Designing a minibinder against a Novosphingobium head-tail adaptor

The target is a head-tail adaptor from an unclassified Novosphingobium, possibly a single domain of it.

Target sequence: MIAGRLTMRAAIERNEATGSDAWNAPAAPVFVSIGEPVACFIWSEKAADLVDGGKNAETETYRALFALAAPIQPRDVITTVKNRAGVEVLPGRIEIMGPIQRKHTHLECNLRRIS

Starting binder sequence: GKNWNVYMGGMTFSFRADDQDALLEALEAVEDIEDEDEERAVFIEALKKRSPDNPIEVLVPAEDN

Co-folded model of the target and the binder:
Amino acid sequence: MIAGRLTMRAAIERNEATGSDAWNAPAAPVFVSIGEPVACFIWSEKAADLVDGGKNAETETYRALFALAAPIQPRDVITTVKNRAGVEVLPGRIEIMGPIQRKHTHLECNLRRIS
Amino acid sequence: GKNWNVYMGGMTFSFRADDQDALLEALEAVEDIEDEDEERAVFIEALKKRSPDNPIEVLVPAEDN
Repeated sequence: MIAGRLTMRAAIERNEATGSDAWNAPAAPVFVSIGEPVACFIWSEKAADLVDGGKNAETETYRALFALAAPIQPRDVITTVKNRAGVEVLPGRIEIMGPIQRKHTHLECNLRRIS
Repeated sequence: GKNWNVYMGGMTFSFRADDQDALLEALEAVEDIEDEDEERAVFIEALKKRSPDNPIEVLVPAEDN
């Protein structure tokens, strides 16, 4: 197997909650795995020229490349990211943000750490 | 440019880039490499070739003991 640009594997869950409870309130979230880990590559960007008003000292934005066929949707949650050796490389839960941009060879999107 | 943090070959690297082309070029350079140590070495070399004046900082993973 050729190691490509997408050297990471992300385990992804999706909220499958539907409808409302007996009192017509929104149902509690029910996150369910969407299948096999998805090929990706995730990195972070820090802007050094920011911050006021009680934010952290920097703005950190996560971005990802995904395989074109990846079945991701906005609001999906990445629960585990492993490299090719199977080592977890990003802690915590990370939300896939829309829009998901389709490029020629891959999908590209922003991510947000949920914690 | 921006400071970028990228995990590659068991280590996290911090480097400066104006856009993601430096990252994509370095990723292309390691596309066929399966060995983690070789992948890391080639990735770093590709980043240095692209941006020889910018420091590449190796960030040690958080203490796990």

All structures and binding effects described here come from computational prediction; none has been measured.

Trial 1. The template, meaning the best design so far, is at first the starting binder, which has no reliable pose on the target. Would it be predicted to bind better or worse after Glu31→Ile, in its first helix? Result: Worse. The variant has no reliable pose either, so contacts cannot explain the cost of trading this acid for a hydrophobic side chain.

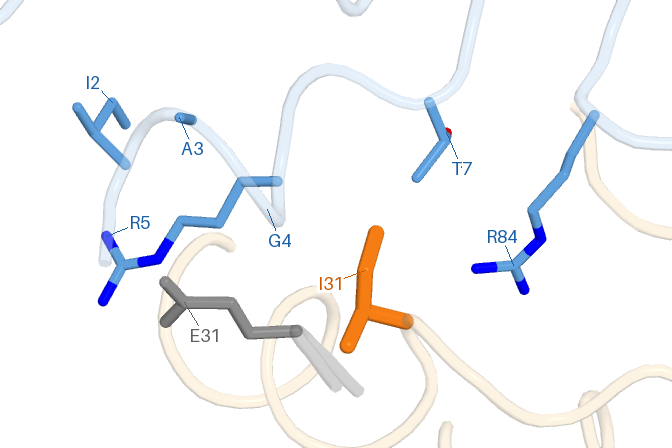
Glu31→Ile is shown with target Gly4, Arg5 and Arg84, with the old side chain gray, the new one orange and target residues blue. Each close-up shows one of several predicted models, with close polar atoms joined by dashes; the text counts only contacts that most of the models share.

Trial 2. Tyr7, in the binder's first strand, has no known contacts. Could Tyr7→Trp cost the binder some of its predicted grip? Result: No, the grip stays much as before. The larger ring leaves the pose uncertain, and the template is unchanged.

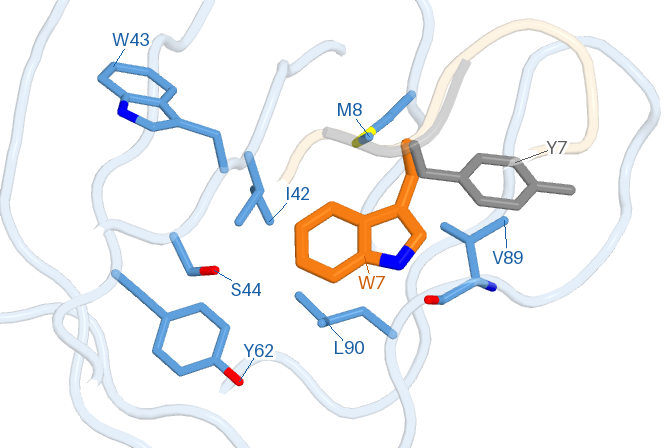
Tyr7→Trp is shown with target Met8, Ile42 and Val89.

Trial 3. Leu27, in the binder's first helix, also has no assignable partner. Would the Leu27→Ile variant be expected to bind less well than the template? Result: Yes, less well. There is still no dependable pose. Isoleucine branches nearer the backbone, which may suit this spot poorly.

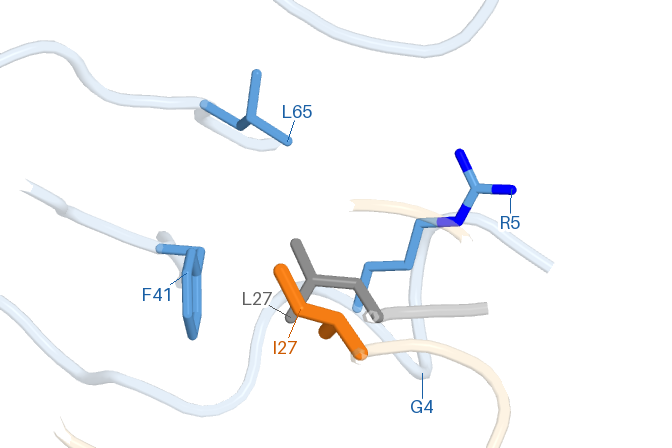
Leu27→Ile is shown with target Arg5, Phe41 and Leu65.

Trial 4. Leu23 lies one turn earlier in that helix, its contacts equally uncertain. Would predicted binding be better or worse after Leu23→Ile? Result: Better, and the edit joins the template. A credible pose appears, with Ile23 resting against target Trp43. Its shape may fit that broad ring, or may help seat the helix. The same swap can thus have opposite effects a turn apart.

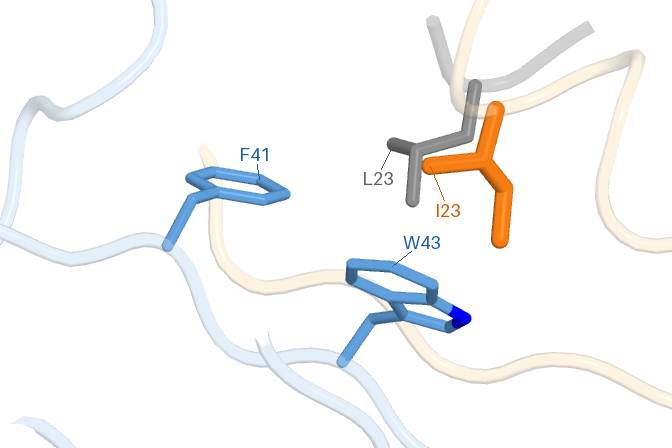
Leu23→Ile is shown with target Phe41 and Trp43.

Trial 5. Glu36, in the binder's second helix, only grazes target Asn83. Could Glu36→Leu loosen the predicted grip? Result: Yes, it loosens, and the pose becomes uncertain. So faint a contact hardly explains this, though an acid may be welcome near target Arg84.

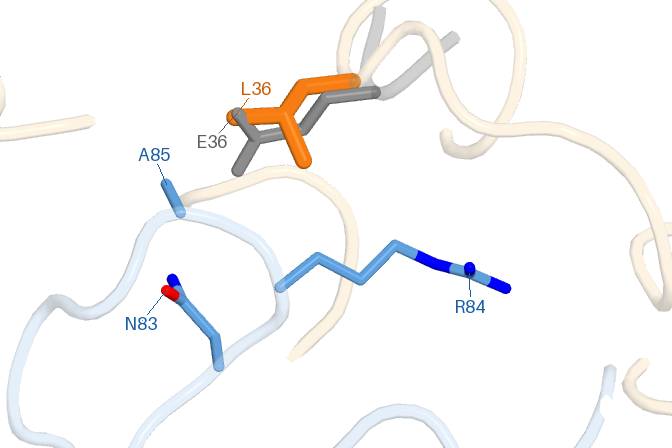
Glu36→Leu is shown with target Asn83, Arg84 and Ala85.

Trial 6. Glu39, also in the binder's second helix, forms a salt bridge with Arg84 in a target loop. Would the Glu39→Lys variant be expected to bind less well than the template? Result: Yes, far less well. No convincing pose remains, probably because reversing the charge turns attraction to the arginine into repulsion.

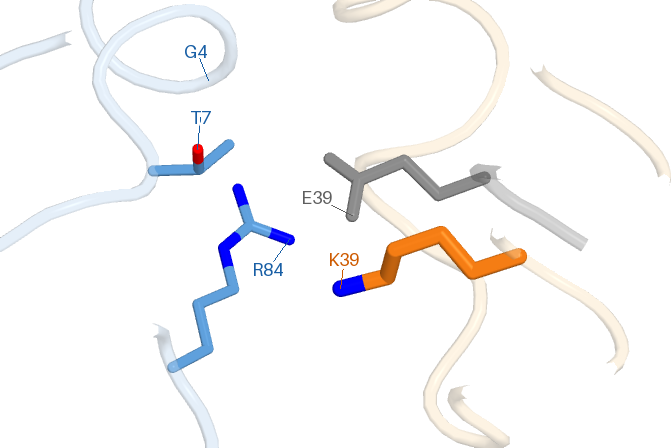
Glu39→Lys is shown with target Gly4, Thr7 and Arg84.

Trial 7. Lys2, in the binder's first strand, makes a salt bridge with target Glu45. Would predicted binding be better or worse after Lys2→Arg? Result: Better, and the edit is carried forward. Arg2 keeps the bridge and also lies against Glu45, while binder Tyr7 gains contact with target Met8. Arginine's broad, flat tip probably offers the acid more surface for the same charge.

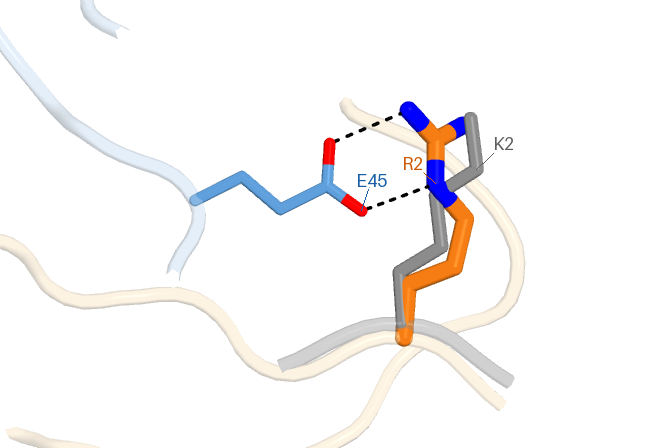
Lys2→Arg is shown with target Glu45.

Trial 8. In the current template, binder Glu31 forms a salt bridge with target Arg5, hydrogen-bonds to the backbone of target Met1, and nestles against Met1 and Gly4. Could Glu31→Trp weaken the predicted grip? Result: Yes, greatly, and the pose is no longer dependable. Like the isoleucine tried earlier, tryptophan lacks the carboxylate that appears to anchor the binder to the target's N-terminus.

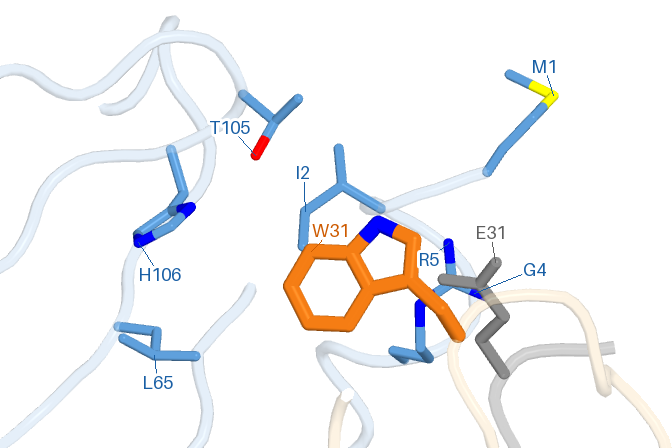
Glu31→Trp is shown with target Met1, Gly4 and Arg5.

Trial 9. Binder Arg2 lies against target Glu45 and pairs with its charge. Would the Arg2→Gln variant be expected to bind less well than the template? Result: Yes, far less well, with no trustworthy pose. Glutamine is polar but neutral. Since lysine and arginine both make the bridge, positive charge seems to be what matters.

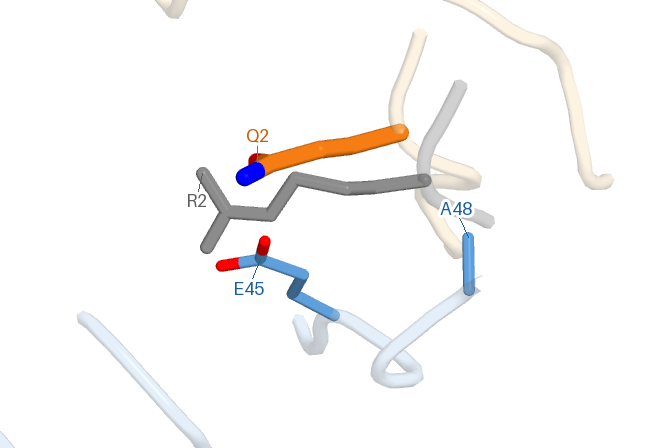
Arg2→Gln is shown with target Glu45 and Ala48.

Trial 10. Glu34, in the loop between the binder's helices, just brushes target Arg84. Would predicted binding be better or worse after Glu34→Leu? Result: Much worse, and the binder has no settled placement. The small contact does not account for this; the acid may attract Arg84 from a distance or help shape the loop.

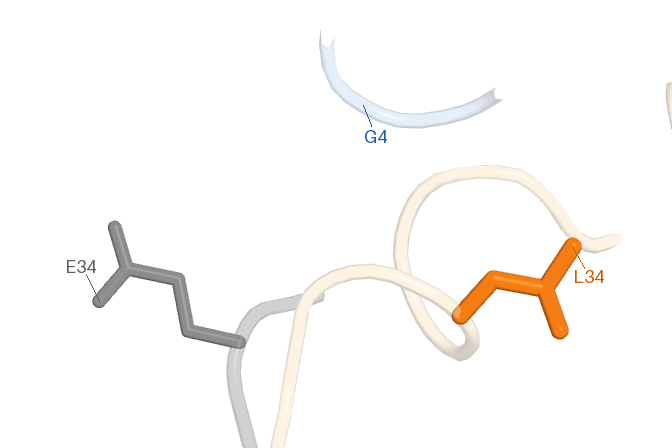
Glu34→Leu is shown with target Gly4, with the variant laid onto the earlier design's pose.

Trial 11. Gly1, at the binder's N-terminus, makes no lasting contact with the target. Could Gly1→Ser cost some predicted grip? Result: No, the grip tightens, and Ser1 enters the template. Serine makes no lasting contact either, and binder Val6 loses its packing against target Trp43, so the contacts leave the gain unexplained.

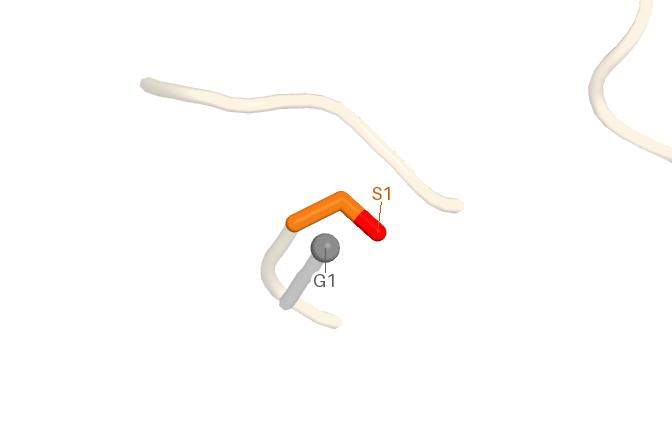
Gly1→Ser is shown, with no target residue near enough to be drawn.

Trial 12. Trp4, in the binder's first strand, rests on target Trp43 and Glu45. Would the Trp4→Phe variant be expected to bind less well than the template? Result: No, it should bind better, and the edit is kept. Phe4 touches the same two residues. The smaller ring may simply fit more easily, although the contacts show no difference.

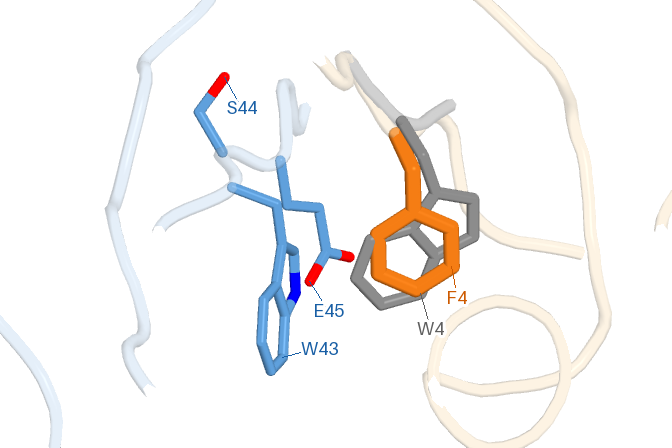
Trp4→Phe is shown with target Trp43, Ser44 and Glu45.

Trial 13. Gln20, in the binder's first helix, leans on target Trp43 and hydrogen-bonds to target Arg63 and Glu108. Would predicted binding be better or worse after Gln20→Pro? Result: Much worse. Pro20 still touches Trp43, but both hydrogen bonds disappear. Packing alone seems insufficient here, and proline's rigid ring may also disturb the helix.

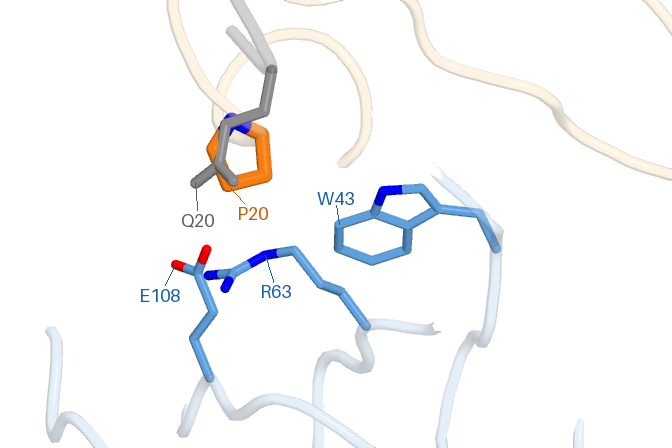
Gln20→Pro is shown with target Trp43, Arg63 and Glu108.

Trial 14. Asn3, in the binder's first strand, shares a backbone hydrogen bond with target Lys46, while binder Gln20 contacts target Trp43, Arg63 and Glu108. Could Asn3→Leu/Gln20→Arg loosen the predicted grip? Result: Yes, sharply. Leu3 keeps the backbone bond. Arg20 packs against Trp43 and forms a salt bridge with Glu108, but loses the bond to Arg63 and sits near the like charge of target Lys103. Binder Asn5 and Ile23 gain contacts, while binder Arg2 and Tyr7 lose some. Crowding of positive charges may contribute, but neither edit can be blamed alone.

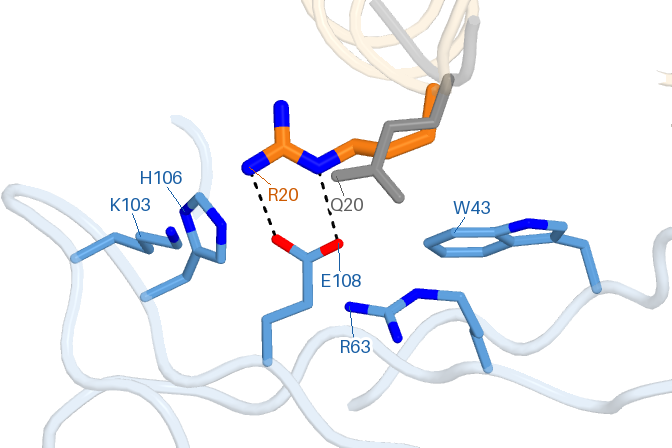
Gln20→Arg is shown with target Trp43, Arg63, Lys103 and Glu108.

Trial 15. Leu24, in the binder's first helix, packs against Leu65 on a target strand. Would the Leu24→Thr variant be expected to bind less well than the template? Result: Yes, far less well. Thr24 loses Leu65 and only skims target Trp43. A short, polar side chain probably cannot cover this hydrophobic spot, and a new salt bridge from binder Glu28 to target Arg5 does not compensate.

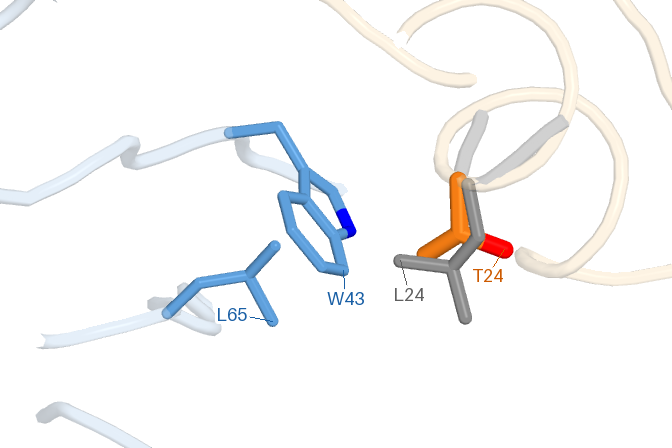
Leu24→Thr is shown with target Trp43 and Leu65.

Trial 16. Asp32, in the loop after the binder's first helix, has only a glancing contact with target Met1. Would predicted binding be better or worse after Asp32→Ile? Result: Much worse. Ile32 has no consistent partner, and binder Glu28 stops packing against target Arg5, though binder Asn5 gains a hydrogen bond to target Glu60. These shifts hardly explain so large a drop; aspartate may help the loop hold its shape.

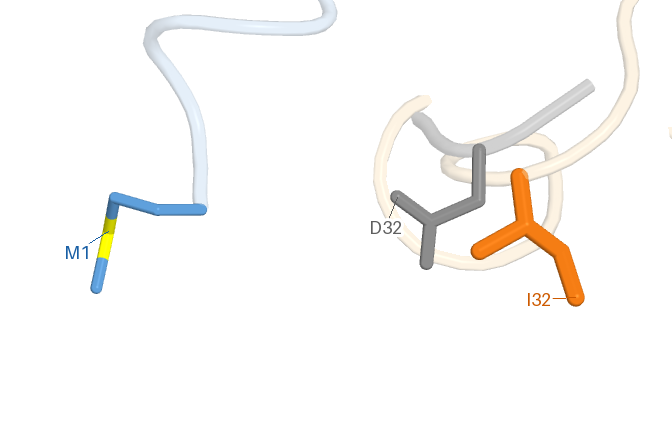
Asp32→Ile is shown with target Met1.

Trial 17. Binder Leu27 now rests against target Phe41 and Arg5. Could Leu27→Arg cost some predicted grip? Result: Yes, a great deal, and no reliable pose survives. The edit probably forces a charge onto an aromatic patch beside another arginine. As isoleucine also fared worse, the site seems to favor leucine's shape as well as its hydrophobicity.

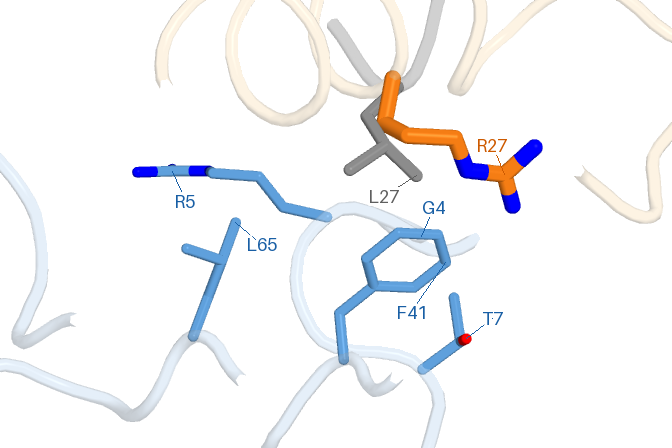
Leu27→Arg is shown with target Arg5, Phe41 and Leu65.

Trial 18. Binder Tyr7 touches target Met8, Asn83 and Val89 and hydrogen-bonds to Asn83; binder Gln20 rests on target Trp43 and bonds to Arg63 and Glu108. Would the Tyr7→Pro/Gln20→Glu variant be expected to bind less well than the template? Result: No, it should bind better, and both edits are kept. Pro7 retains only the contact with Met8. Glu20 stays on Trp43 and forms a salt bridge with Arg63, despite the like charge of nearby Glu108. Binder Glu28 gains a salt bridge with target Arg5, and the backbone of binder Glu34 a hydrogen bond to target Arg84. These polar links may outweigh the lost tyrosine contacts, but neither edit can be credited alone.

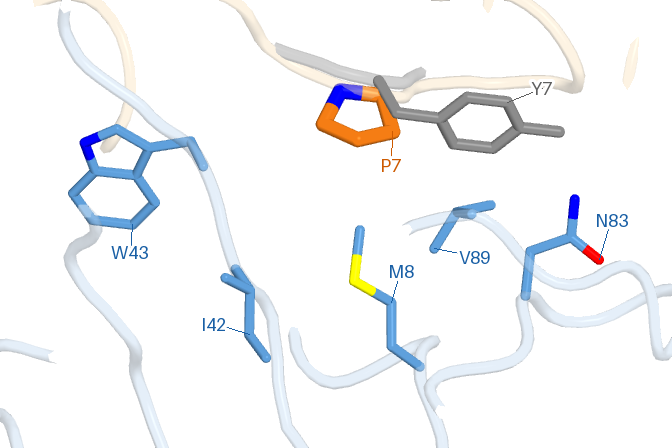
Tyr7→Pro is shown with target Met8, Asn83 and Val89.

The best design overall carries Gly1→Ser/Lys2→Arg/Trp4→Phe/Tyr7→Pro/Gln20→Glu/Leu23→Ile. It is predicted to bind far better than the starting binder, with a well-defined interface.

Final binder sequence: SRNFNVPMGGMTFSFRADDEDAILEALEAVEDIEDEDEERAVFIEALKKRSPDNPIEVLVPAEDN

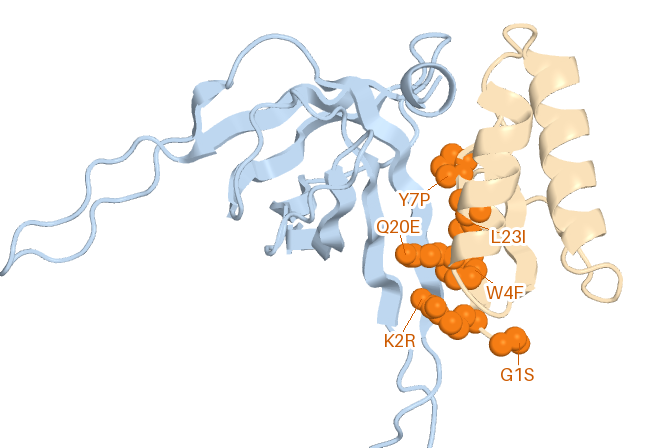
The final complex is shown with the target pale blue, the binder pale orange and the side chains that differ from the start as orange spheres.

For this target, the predictions favor hydrophobic cover over Phe41, Trp43 and Leu65, supplied by binder Phe4, Val6, Met8, Ile23, Leu24 and Leu27. Shape counts: phenylalanine is preferred to tryptophan at 4, isoleucine to leucine at 23, and leucine to isoleucine at 27. Alongside, the backbones of binder Asn3 and Asn5 pair with those of target Lys46 and Ser44.

Around that core, the predictions favor matched charges: arginine at binder position 2 for target Glu45, glutamates at 28 and 31 for target Arg5, and glutamate at 39 for target Arg84. Binder position 20 appears to suit a polar partner for target Arg63, though glutamate was tried only together with Pro7.

The predictions argue against losing the charge at binder position 2 or 31, reversing it at 39, or putting proline at 20, threonine at 24 or arginine at 27. They also disfavor hydrophobic replacements for binder Asp32, Glu34 and Glu36, however little those acids seem to touch the target.